User: A lone tyrosine stands out in this site on a pentapeptide repeat-containing protein from Geobacter metallireducens.

Target: MGQFSIAVDSEGAYIHHSRFNGANFTGADMKKVNIEKGNFTDANLTNASFTGAKLRYATFKGAVLKGADFSFADLSYTDLSSLDLGGANFRGANLEGTTLTGATFNRADFRGADLTRSRYGVTTVYDSSSSRLVEDFAPVTCAELQDAGATIDSTTKCVKGH

Starting minibinder: MSKDDIKYVYIEAKLKGEENVIELRLNMPKGTTQKDIVKWAKNFFSKGWKGALDGGKVEYLKIATSDESDESLKDAEITTYIFN

Here is the predicted structure of the unmutated complex.
Amino acid sequence: MGQFSIAVDSEGAYIHHSRFNGANFTGADMKKVNIEKGNFTDANLTNASFTGAKLRYATFKGAVLKGADFSFADLSYTDLSSLDLGGANFRGANLEGTTLTGATFNRADFRGADLTRSRYGVTTVYDSSSSRLVEDFAPVTCAELQDAGATIDSTTKCVKGH
Amino acid sequence: MSKDDIKYVYIEAKLKGEENVIELRLNMPKGTTQKDIVKWAKNFFSKGWKGALDGGKVEYLKIATSDESDESLKDAEITTYIFN
């Protein structure tokens, strides 16, 4: 016996802070890992699998996501702004509340993904108390994803009233 | 897990062939030994970095622990484990 006296893989070990700055995840198998609030700044995630991973509140500033597989991952409330998401797989992923401002989507797969409450567009609303226009975020629309070359379907949760 | 049942753990890992270190701060069961932490870390990296240049082999681990708090890790003694 002797195996797993430590509850490895989350049951007894809880990673609450992590720094993967500049780390090479090329081809890595990170399925179902729990790395919430992980810092992947400048990480190379090319062809890595994060299928089913828990990655809430993680940051990916400057990361390379080419061919990365985030299917069924929980990426809610992550910051994906200004990233090239092209070619990444987000099928079934939870992307609720993600920041997507300035991101590009060509050939990214969002079938079944939840993009509700995303922060993509910048809209202007009138604030009567200050008599000024103020900026606010708008969630990404299904039309915007399609126009950017992403793959979506009827199961993708994006704004549809265009 | 209550605070009375937590060992606070810091791990710095250098993977063979990689330029940058990886830093983790974790909560583990209070009975966790240094040997347990080393085994956990090697397994974590070997499973995750199969596509890395050297298959996720760890060059060294720097480990600190505290039974008091995550904040006290900064003052804890660091133990270094080197692997060939």

How do they meet?

Reply: The binder's second strand pairs with the target's backbone from that tyrosine, Y14, to R19, while its first helix covers nearby hydrophobic residues. Every structure and outcome here is a prediction, not a measurement.

User: I'm considering ordering P29T with W40F and D70T. Does it bind better or worse?

Reply: Worse; predicted binding drops. Originally, the binder's strand residue P29 touches target G12, while helical W40 covers target A13 and I15, and helical D70 hydrogen-bonds to target H16. The variant cannot be placed reliably, so the cause is unclear.

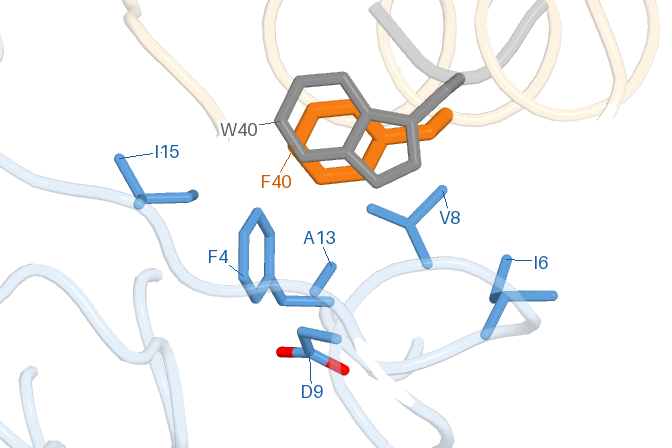
W40F near target A13 and I15, with the old side chain gray, the new orange and target residues blue. The close-ups each come from a single predicted structure, whose polar contacts are dashed; the text goes by what most predictions agree on, which may be fewer bonds.

User: Should I expect N27Y to boost binding?

Reply: Yes, a boost is likely. This strand position keeps its backbone pairing with target Y14 and trades a hydrogen bond to H16 for packing against target I6, Y14 and H16. A broad ring plausibly suits that patch. The binder's N-terminus also gains contacts, and N27Y carries forward.

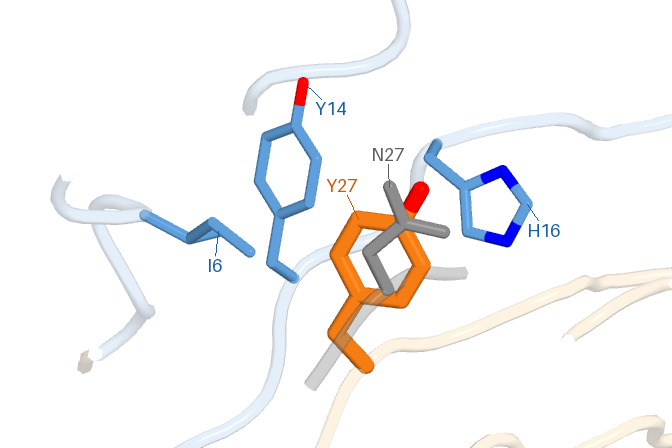
N27Y beside target I6, Y14 and H16.

User: True or false: compared with the running best, E18Q changes binding very little.

Reply: False; predicted binding improves greatly. Glutamate in this loop only grazes target N24, whereas glutamine rests against it and hydrogen-bonds to its backbone, probably because an amide can donate a hydrogen bond where a carboxylate cannot. E18Q stays.

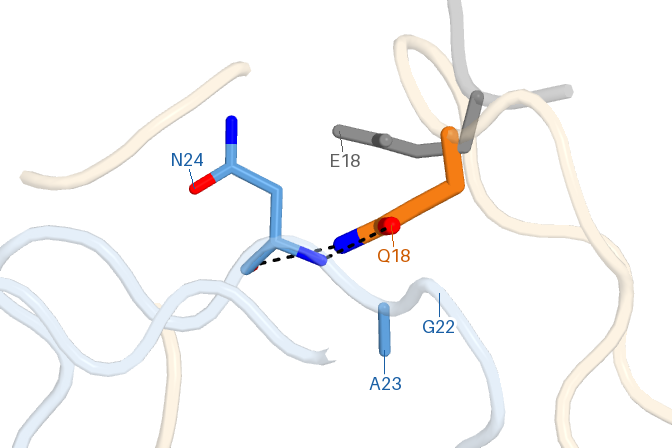
E18Q beside target G22, A23 and N24.

User: Would ordering I22L get me better or worse binding?

Reply: Worse; modelled binding falls. This strand position still touches target F20 but loses A23, suggesting that isoleucine's branching fits better.

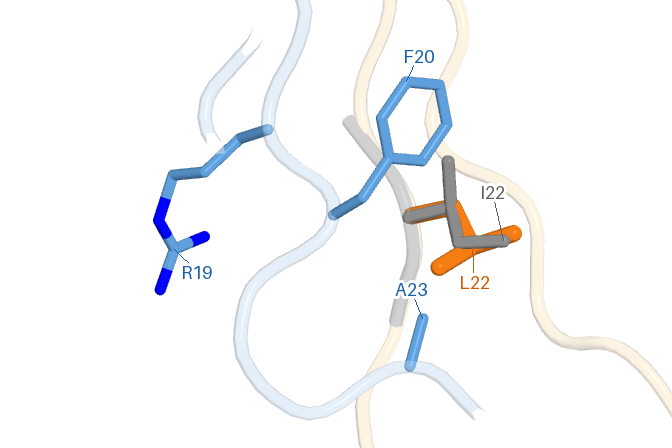
I22L beside target F20 and A23.

User: Should Y27K strengthen binding?

Reply: No, expect a steep decline. Lysine retains target Y14 and H16 but loses target I6, and the binder's N-terminal contacts with target F4, I6 and V8 disappear. A slender, charged chain seems a poor substitute for the ring.

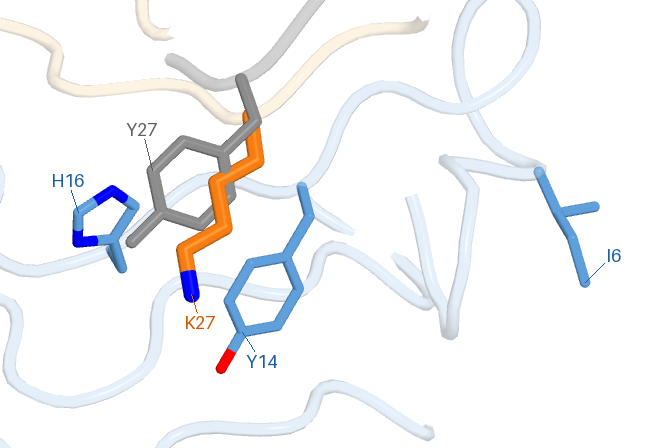
Y27K beside target I6, Y14 and H16.

User: True or false: W49M makes little difference.

Reply: False; computed binding deteriorates. From the first helix, tryptophan hydrogen-bonds to target N24's backbone and covers F25, A28 and M30. Methionine keeps only F25, probably because it lacks the ring's breadth and NH donor.

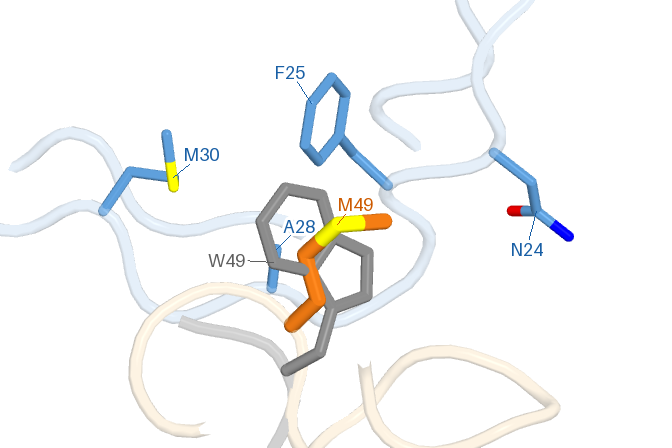
W49M beside target N24, F25, A28 and M30.

User: If I order M1L, P29K and G48H together, is binding better or worse?

Reply: Better; predicted binding improves. Terminal L1 adds packing against target I6, while K29 only brushes G12. In the first helix, H48 adds another hydrogen bond to target D29's backbone and reaches M30 and V33, which glycine leaves untouched. The extra packing may help, but this trial isolates no mutation. All three join the running best.

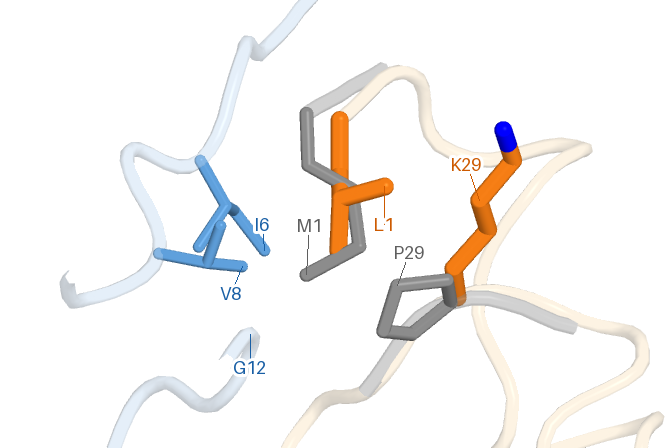
M1L and P29K with target I6, V8 and G12.

User: Should I expect a boost from K3E, A52V and D70E?

Reply: No, expect no change. In the binder's loops, position 3 loosens from target F4 while V52 gains target F25 and A28. Position 70 loses its hydrogen bond to target H16. These effects may cancel, and none of the mutations is kept.

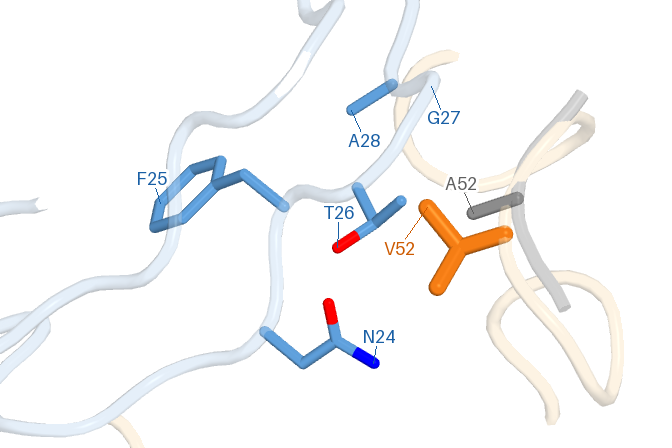
A52V near target F25 and A28.

User: True or false: K3Y, L26M and H48K together change little.

Reply: False; predicted binding weakens. Y3 adds target I6, and strand residue M26 keeps target I15. K48 retains its packing but loses the extra bond to target D29. That could matter, though contacts also vanish elsewhere and blame cannot be assigned.

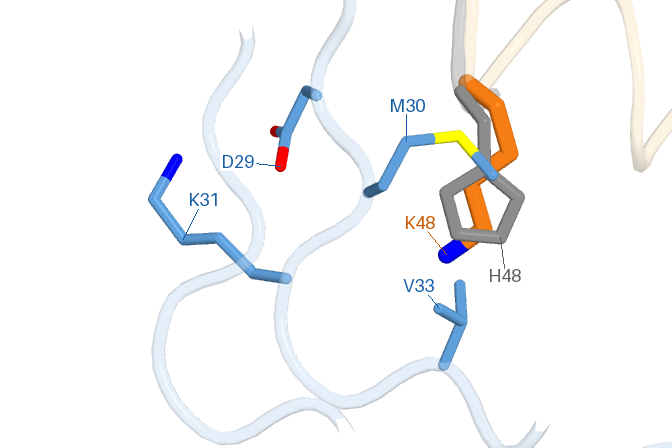
H48K beside target D29, M30 and V33.

User: What about ordering A52V alone: better or worse?

Reply: Neither; predicted binding is about the same. Valine settles against target N24, F25 and A28, where alanine only skims the surface, so added contact need not bring improvement. The running best keeps alanine.

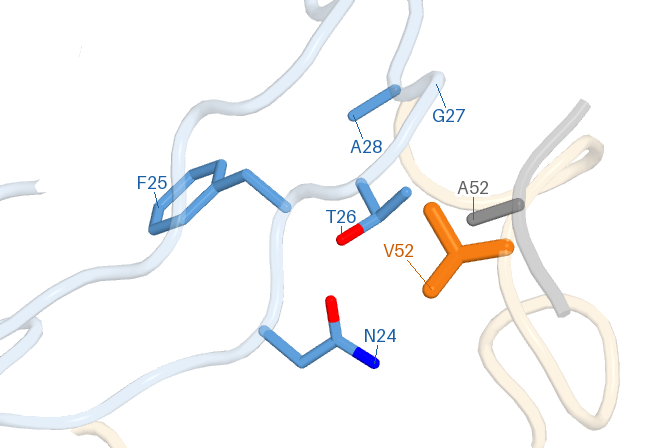
A52V beside target N24, F25 and A28.

User: Is F44I likely to boost binding?

Reply: No, expect a large decline. Phenylalanine in the first helix lies against target I15; isoleucine loses that contact and merely grazes target E11. The shorter side chain may leave a hydrophobic gap.

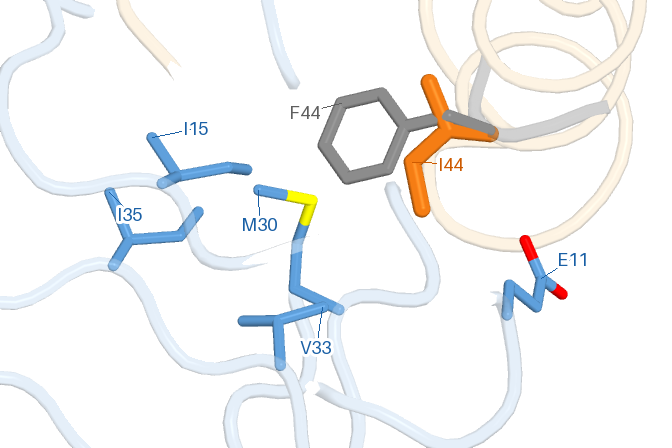
F44I among target E11, I15, M30, V33 and I35.

User: True or false: R25N, H48L and W49H leave binding much the same.

Reply: False; modelled binding deteriorates sharply. N25 preserves the strand's backbone bonds, but L48 exchanges target D29, M30 and V33 for F25, and H49 makes no lasting contact. Disruption at the helix is a plausible cause, consistent with W49M.

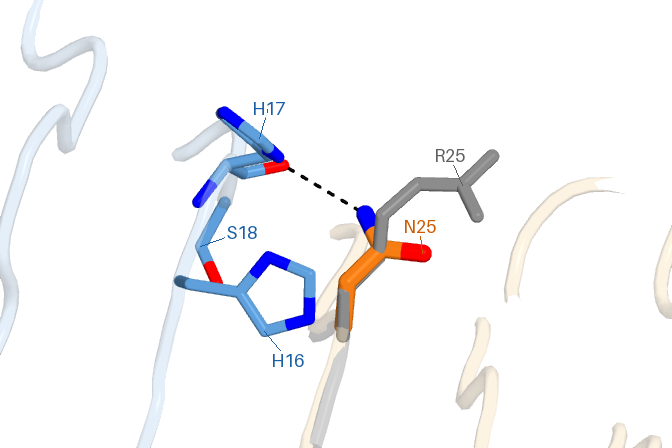
R25N beside target H16, H17 and S18.

User: I'm weighing an order of K3R with Y27I and H48E. Better or worse?

Reply: Far worse; predicted binding plunges. R3 scarcely reaches target F4, and E48 loses the extra bond to target D29 while bringing like charges close. I27 touches the same residues as tyrosine, though perhaps less fully. Any of these could contribute.

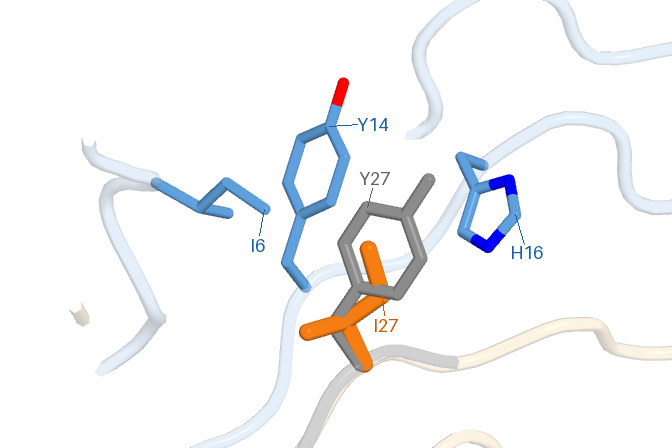
Y27I beside target I6, Y14 and H16.

User: Should I expect E23L to help binding?

Reply: No, expect no change. This strand position loses its salt bridge to target R19 but retains backbone pairing and packing there, suggesting that the charge pair adds little. E23 stays.

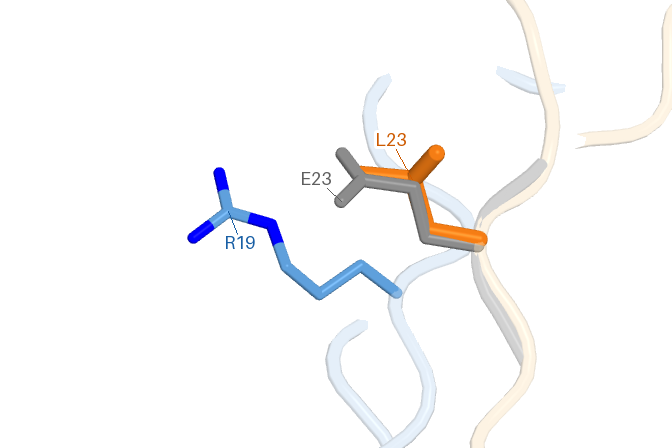
E23L beside target R19.

User: True or false: I6T, I22V and G51I hardly affect binding.

Reply: False; predicted binding falls steeply. On the binder's first strand, T6 loses target F4. V22 loses target A23, as leucine does, and loop position 51 has no stable contact before or after. Reduced hydrophobic packing may contribute, but the effects are not separated.

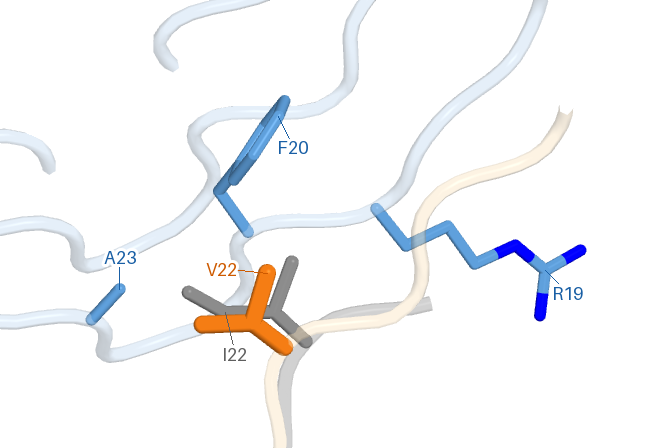
I22V beside target F20 and A23.

User: Which design is best overall?

Reply: The one carrying M1L, E18Q, N27Y, P29K and G48H, predicted to bind far better than the start, with a confidently modelled interface.

Its sequence: LSKDDIKYVYIEAKLKGQENVIELRLYMKKGTTQKDIVKWAKNFFSKHWKGALDGGKVEYLKIATSDESDESLKDAEITTYIFN

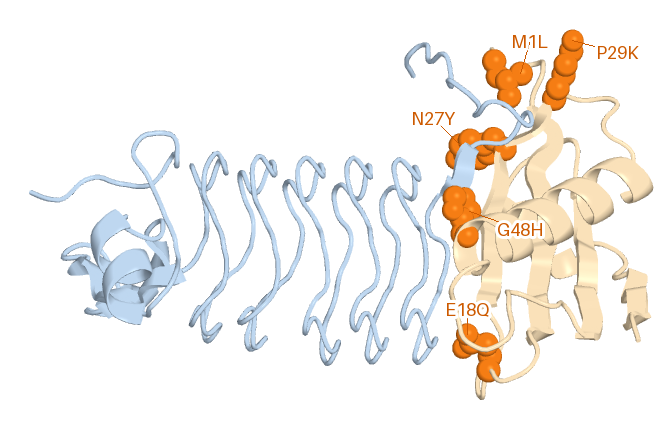
The final complex, with the target pale blue, the binder pale orange and changed side chains as orange spheres.

User: What does this target want from a binder?

Reply: The predictions favor a strand paired along target Y14 to R19, with tyrosine at binder position 27 and isoleucine at 22. They favor an amide at 18 for target N24's backbone, and large aromatics on the helix: F44 against target I15, and W49 across target F25, A28 and M30. Binder L1, K29 and H48 are supported as a group.

They disfavor replacing the aromatics with lysine at 27, isoleucine at 44 or methionine at 49, and reshaping I22. The salt bridge at binder position 23 and extra packing at 52 appear to matter little.